Mutations in a nanobody designed against a DUF1828 domain protein

The site on this DUF1828 domain-containing protein, from Aeromonadaceae, posed a problem of mixed chemistry. Its strands and neighbouring helical surface placed aromatic rings and a methionine among arginines, a lysine and several acidic residues, so a binder had to cover nonpolar surface while accommodating charges of both signs. Nothing was tested at the bench: all structures and effects on binding came from computation.

Target sequence: MLNRQCDYVLTGESPVHAHIVVNPTGWLEVEIAERGQCFVAELDKVFFRRGEQGMQLVCECAARQVSLSLESQDAFELYRMIDDARQELECLMCDL

Starting nanobody (VHH) sequence: EVQLVESGGGLVQAGGSLRLSCVASGINIRYNTMAWYRQPPGNERDWVATISGGRTHYADSVKGRFTVSRDNAKNTLYLQMNSLEPEDTATYYCWDFSSDIWGQGTLVTVSS

A model of the two together, with the target as the first chain:
């Protein structure tokens, strides 16, 4: 199983760069260099919604939600990467 | 050609329950990411709940009171609303992620 990586310019008042790794063992890893932020989220704890500044990836981390605003095409690409990773893990479980 | 049609809104007393429906056409909703939003009078549209595959997520203001679900045979998304409060008064909208299409909305009014 290989990690999939992508780099996006987050939309908003001050565009910043996010480096995102979709770990097929069930994790999303996010680094936002301009803010000195790094965090991880379970793939089952992330979802998409429509925001004012574009599509939002929402990560439920512990007691907080972290939102990343993305252009629609970036959001669709990331959604497919996450969905593919979830399906791959689910298929491995079914083979047991 | 994706269409979402909400229904089930109306007037209900505080503490009551209501179930909203969103019938989809032009898409198969079984595995889609879909959401409910609401727009209180004079305010911006707020996120309420998302369903993605078998996973559900809720705004803090509705957790424990609202449940999103779907009936794949009817291609219909539901929002079960319990323990309604006057602050839940809003036009409720159904939204589909892949098409970025909204329904027309259905008005829910909760009286004290």
């Amino acid at each position: 199983m290989l990690n999939r990586q992508c780099d996006y310019v987050l939309t908003g008042e001050s565009p910043v760069h996010a480096h995102i790794v979709v770990n097929p063992t069930g994790w999303l890893e996010v680094e936002i260099a301009e803010r000195g932020q790094c965090f991880v989220a379970e793939l089952d704890k992330v979802f998409f919604r429509r925001g004012e500044q574009g599509m939002q990836l929402v990560c439920e981390c512990a007691a907080r939600q972290v939102s990343l605003s993305l252009e629609s095409q970036d959001a669709f690409e990331l959604y497919r990467m996450i969905d593919d990773a979830r399906q791959e893990l689910e298929c491995l479980m079914c083979d047991l | 050609e994706v269409q979402l049609v909400e229904s089930g809104g109306g007037l209900v007393q505080a503490g009551g329950s209501l179930r909203l429906s969103c019938v989809a056409s032009g898409i198969n909703i079984r595995y889609n990411t879909m959401a409910w939003y609401r727009q209180p009078p004079g305010n911006e549209r707020d996120w309420v709940a998302t369903i993605s595959g078998g996973r559900t997520h809720y705004a803090d203001s509705v957790k424990g009171r609202f449940t999103v679900s779907r009936d794949n045979a009817k291609n219909t998304l539901y929002l079960q609303m319990n323990s309604l409060e006057p602050e839940d008064t809003a036009t409720y909208y159904c939204w589909d992620f892949s098409s970025d299409i909204w329904g027309q909305g259905t008005l829910v009014t909760v009286s004290s």

Residues are numbered sequentially along each chain, without an antibody numbering scheme. In the starting model, the binder's CDR3 lay across the target's strands and helical residues, while CDR2 reached the target's D44, K45, F47 and R86. The framework also took part, with binder Y37 and W102 against target R50, and binder W47 against target F47 and R49. All mutations were made in the binder, each time on the best sequence so far, called the working design, which was initially the starting nanobody.

1. Carrying H57G, the nanobody was predicted to be a weaker binder than the working design. H57, in CDR2, had rested against K45 and F47 of the target, and with glycine there the complex could not be modelled with confidence. Removing the ring probably uncovered these residues and may also have loosened the binder's backbone. Histidine was retained.

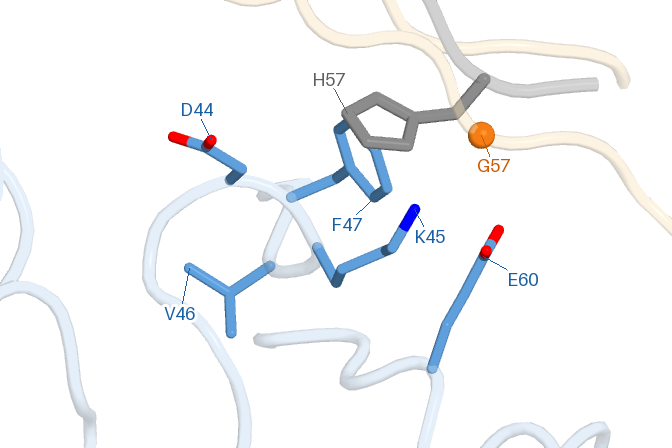
H57G beside target D44, K45, V46, F47 and E60, with the old side chain in gray, the new one in orange and target residues in blue. Throughout, dashed lines are the polar contacts of just the one model drawn; some don't hold up in repeat predictions, and the text doesn't count them.

2. The F97L+S98G variant engaged the target less strongly than the working design in the prediction. In CDR3, F97 had nestled among target F48, M55, A75, F76 and Y79, while S98 only grazed target F76. No reliable binding position emerged for the variant, and it was discarded. Leucine may have filled this hydrophobic site poorly, but the flexibility introduced by glycine could also have contributed.

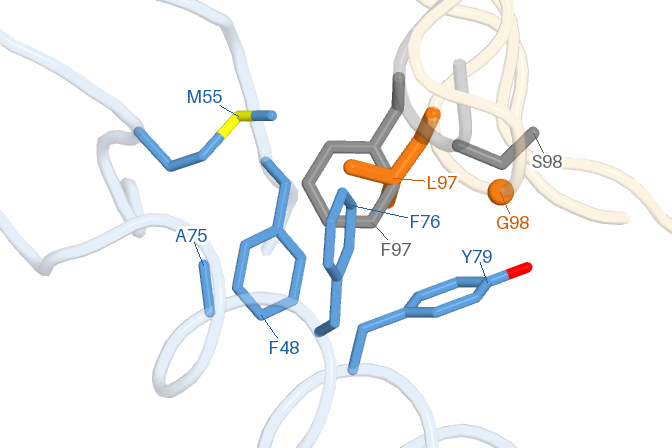
F97L+S98G with target F48, M55, A75, F76 and Y79.

3. For G54S, the computed result was about the same binding as the working design. This CDR2 position made no lasting contact with the target as either glycine or serine, so the added hydroxyl apparently had nothing to engage. Glycine stayed.

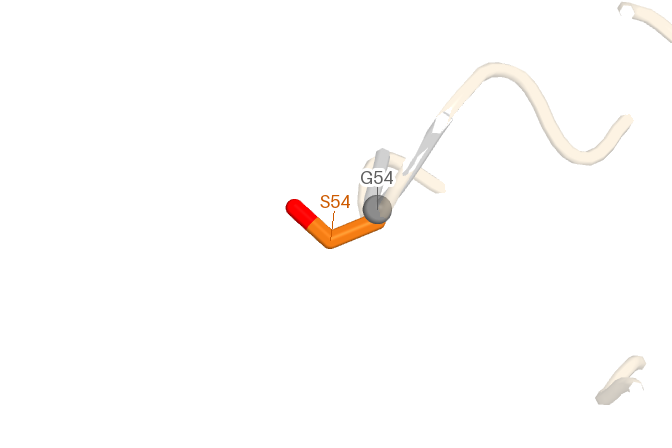
G54S, with no target residue near enough to be drawn.

4. The F97L+S98P variant was built from the working design and was predicted to be the weaker binder. It altered the same aromatic contact at F97 and the same light touch of S98 on target F76 as design 2, and its placement was again uncertain. Since proline restricts a backbone whereas glycine frees it, suspicion fell on the shared F97L, although that mutation was never examined alone. Neither mutation was kept.

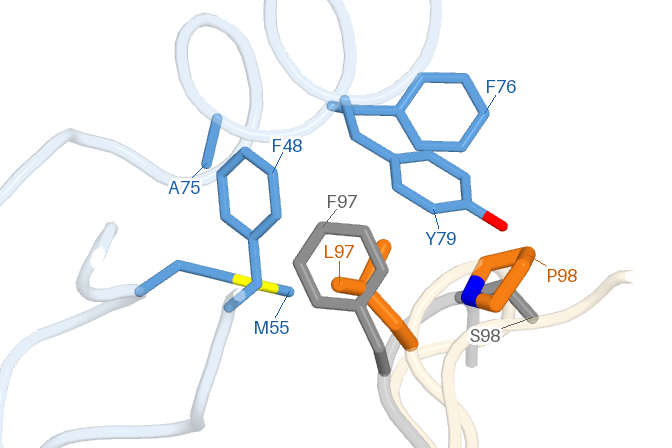
F97L+S98P with target F48, M55, A75, F76 and Y79.

5. With W95D, the nanobody was expected to bind more weakly than the working design. W95, in CDR3, had lain against target R49, R50 and M55, and the aspartate variant yielded no dependable model of the complex. An acid might seem a natural partner for arginines, but a broad indole can cover their aliphatic stems and flat guanidinium groups, as well as a methionine. The short carboxylate presumably could not replace that surface, and tryptophan remained.

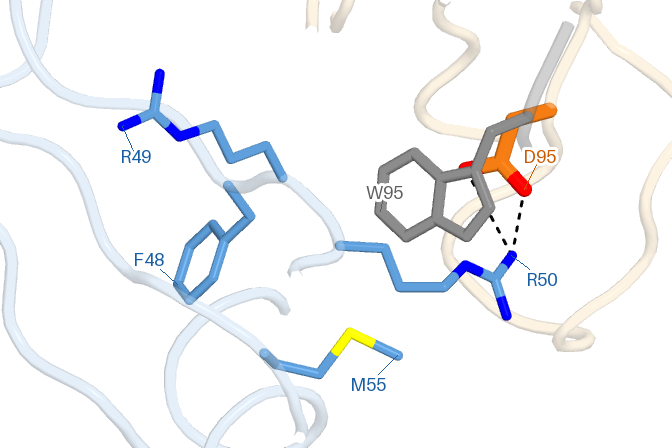
W95D with target F48, R49, R50 and M55.

6. The T33K+W95Y variant was modelled as engaging the target less strongly than the working design. T33, in CDR1, had brushed target F48 and Y79, and W95 had covered target R49, R50 and M55. How the variant would sit on the target was unresolved. Either a lysine charge beside aromatic rings or a smaller ring at position 95 could have been responsible, and both were dropped.

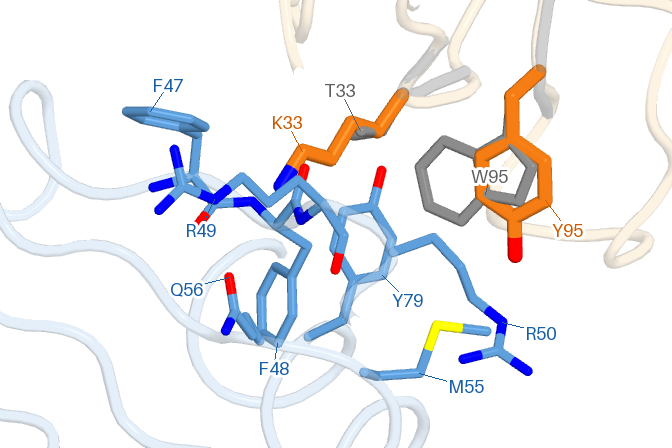
T33K+W95Y laid onto the earlier design's pose, with target F47, F48, R49, R50, M55, Q56 and Y79.

7. For Y31T+S98F, the prediction was far stronger binding than the working design. In CDR1, Y31 had only skimmed target Y79, whereas T31 formed a backbone hydrogen bond to it. In CDR3, the marginal contact of S98 gave way to a phenylalanine packed against target F76 and Y79, plausibly extending the aromatic cluster around binder F97. The gain could not be divided between the mutations, and both entered the new working design.

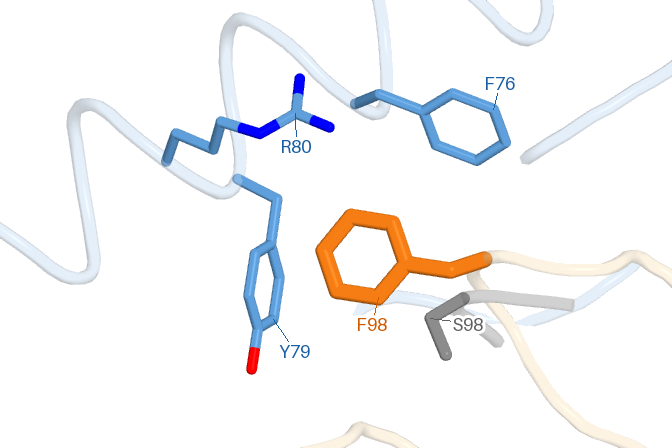
S98F with target F76, Y79 and R80.

8. F98R was introduced into this new working design and gave a weaker predicted binder. Where phenylalanine had pressed against target F76 and Y79, arginine hardly reached either. Bulk alone therefore seemed insufficient, and a flexible, charged side chain appeared ill suited to this nonpolar patch, which also lay near target R80. F98 was retained.

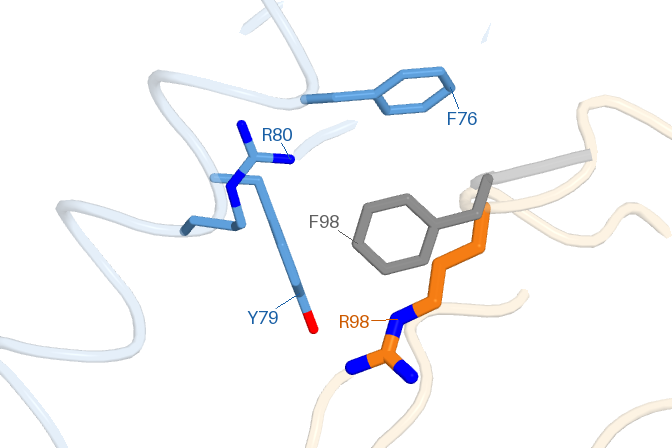
F98R with target F76, Y79 and R80.

9. Carrying F98L, the nanobody was probably no different a binder from the working design, according to the model. Leucine kept the packing against target Y79 but not that against F76. Together with the arginine result, this suggested that hydrophobic contact with Y79 mattered more than aromaticity at position 98. The working design kept phenylalanine.

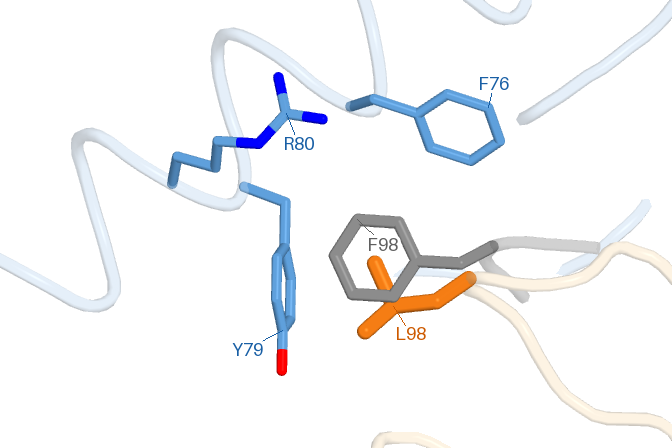
F98L with target F76, Y79 and R80.

10. The W95Q variant was predicted to engage the target far less strongly than the working design. With the indole removed from target R49, R50 and M55, no trustworthy arrangement of the complex was found. Glutamine is neutral and longer than aspartate, yet it also fared badly, pointing to lost ring surface as the likely common cause. The mutation was rejected.

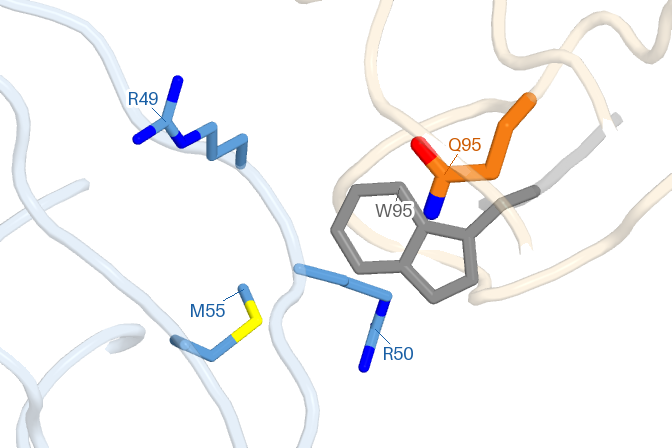
W95Q with target R49, R50 and M55.

11. In the case of S52N+D100R, computed binding was far weaker than for the working design. S52, in CDR2, had been at the fringe of target Y79 and R86, while D100, in CDR3, had packed against target R50 and M55 and formed a salt bridge with R50. The variant could not be placed reliably and was set aside. Replacing an ion pair with facing positive charges was the likelier cause, though a contribution from asparagine could not be excluded.

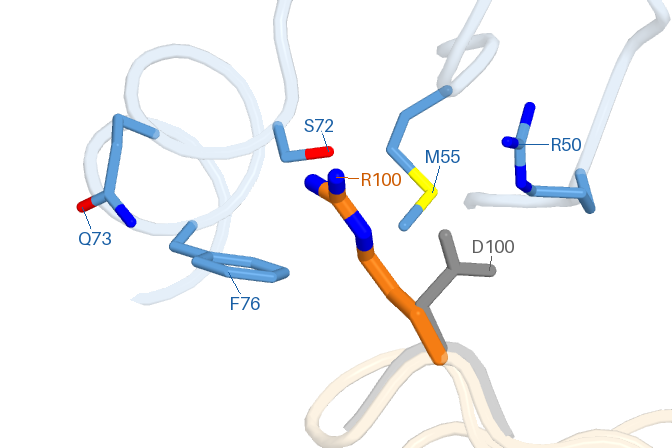
D100R laid onto the earlier design's pose, with target R50, M55, S72, Q73 and F76.

12. The S52D variant, derived from the working design, was the stronger binder in the prediction. Serine had made only glancing contact with target Y79 and R86, whereas aspartate packed against Y79, hydrogen-bonded to it and formed a salt bridge with R86. The carboxylate seemed to suit both partners, and may also have offset the repulsion between target R86 and the nearby binder R55. S52D joined the working design.

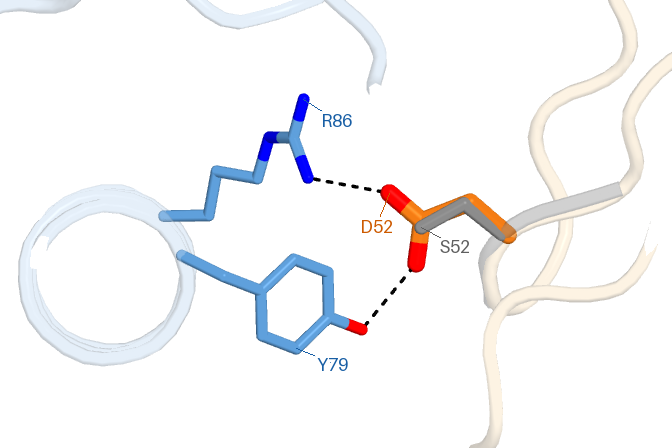
S52D with target Y79 and R86.

13. With H57F, the nanobody was predicted to be a stronger binder than the working design. Phenylalanine lay against the same target residues as histidine, K45 and F47, so the identity of the contacts did not explain the gain. A larger, less polar ring may have fitted the target's phenyl group and lysine stem better, consistent with the loss seen for glycine. H57F was carried forward.

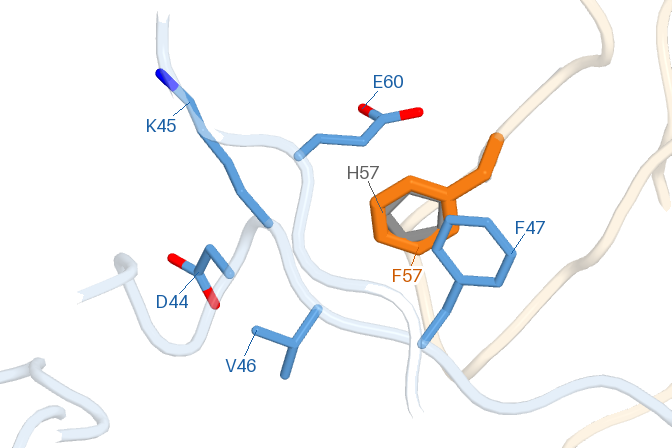
H57F with target D44, K45, V46, F47 and E60.

14. The N28I variant engaged the target about as strongly as the working design in the model. Neither asparagine nor isoleucine at this CDR1 position held a persistent contact with the target. Added hydrophobicity apparently brought nothing without a surface to cover, and N28 was left in place.

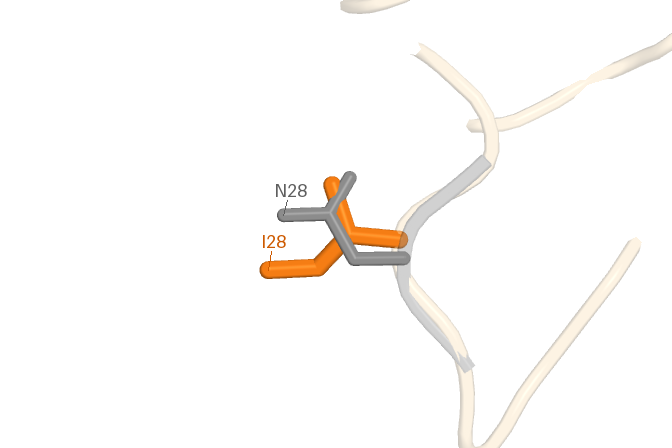
N28I, with no target residue near enough to be drawn.

15. For D100E, predicted binding came out about level with the working design. Glutamate preserved the salt bridge to target R50 and the contact with M55. It no longer packed against R50, but reached target F76 and formed a hydrogen bond to target S72. The negative charge thus seemed more important than the length of the side chain carrying it. Aspartate was kept.

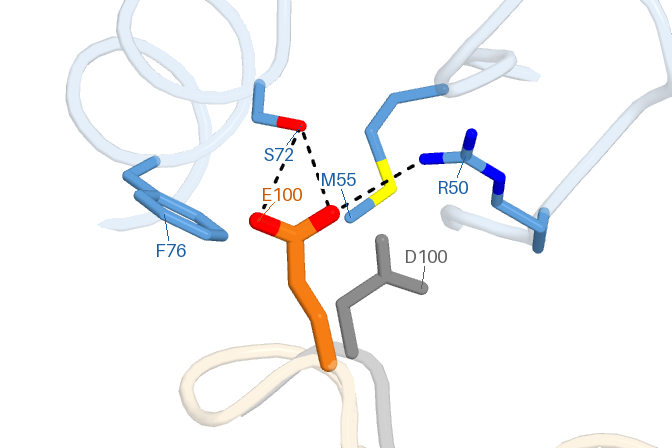
D100E with target R50, M55, S72 and F76.

16. W95F, made on the working design, produced the weaker binder by prediction. Phenylalanine still packed against target R50 but gave up the contacts with R49 and M55, and a new contact between binder F57 and target E60 did not make up the difference. A single ring was apparently too small to span this surface, in keeping with the other replacements at position 95. Tryptophan was again retained.

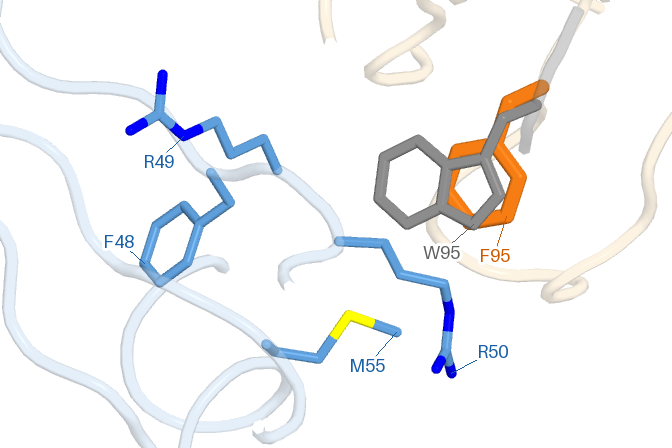
W95F with target F48, R49, R50 and M55.

17. Carrying T33L, the nanobody was expected to bind about as well as the working design. Leucine turned the faint contact of threonine with target F48 and Y79 into definite packing. Why this brought no benefit was not evident from the contacts, and threonine stayed.

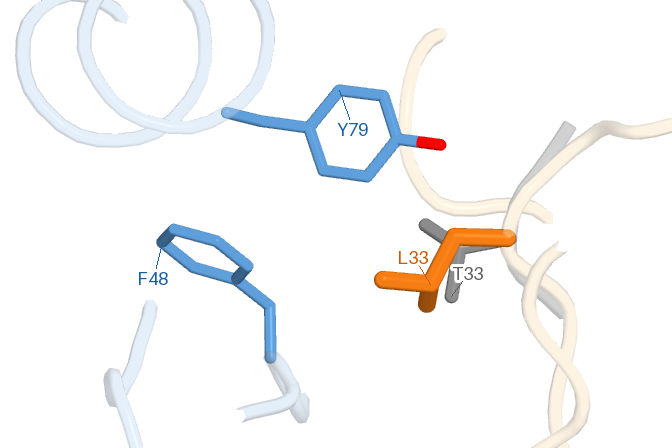
T33L with target F48 and Y79.

18. The N32R variant was computed to engage the target about as strongly as the working design. This CDR1 position had no stable target contact before or after the mutation, so the new charge presumably met neither a partner nor an obstacle. It was not adopted.

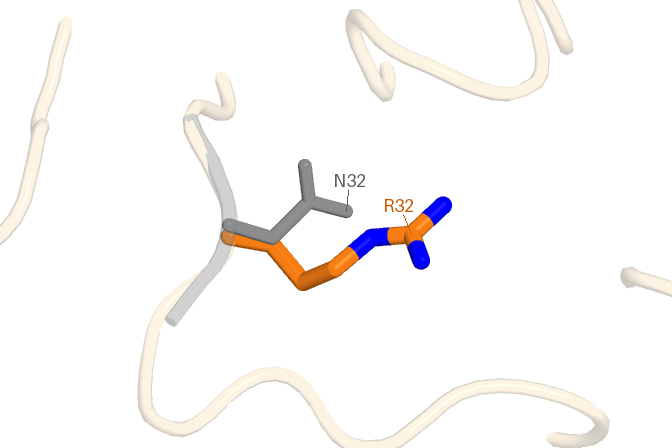
N32R, with no target residue near enough to be drawn.

The best design overall was that of design 13, which combined Y31T+S52D+H57F+S98F. It was predicted to bind far more strongly than the starting nanobody, and its interface was modelled with confidence.

Final sequence: EVQLVESGGGLVQAGGSLRLSCVASGINIRTNTMAWYRQPPGNERDWVATIDGGRTFYADSVKGRFTVSRDNAKNTLYLQMNSLEPEDTATYYCWDFFSDIWGQGTLVTVSS

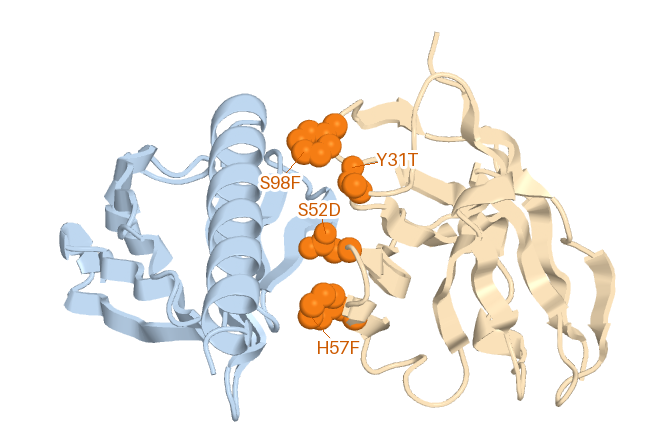
The final complex, with the target in pale blue, the binder in pale orange and side chains that differ from the start as orange spheres.

Taken together, the predictions favored a broad, largely aromatic binder surface. They preferred tryptophan at position 95, across target R49, R50 and M55, and phenylalanine at 57, against target K45 and F47. Position 98 was best served by a hydrophobic residue, phenylalanine or leucine, on target Y79. F97, among target F48, M55, A75, F76 and Y79, appeared worth preserving, although it was only changed alongside its neighbour. The separate value of T31 remained uncertain, and its hydrogen bond was not among the final model's main contacts. Framework Y37, W47 and W102 and CDR2 T50 supported the interface but were never varied.

Around this core, the predictions favored acids facing target arginines: aspartate at binder position 52 for R86, and aspartate or glutamate at 100 for R50. Binder R55 kept its salt bridge to target D44, while the like-charge pairings of binder R55 with target R86 and binder E44 with target E52 went untested. The models argued against smaller side chains at 95, glycine at 57, arginine at 98 and, less certainly, leucine at 97 or a positive charge at 100. The mutations tried at 28, 32 and 54, away from the target, offered no predicted gain, nor did extra packing from leucine at 33.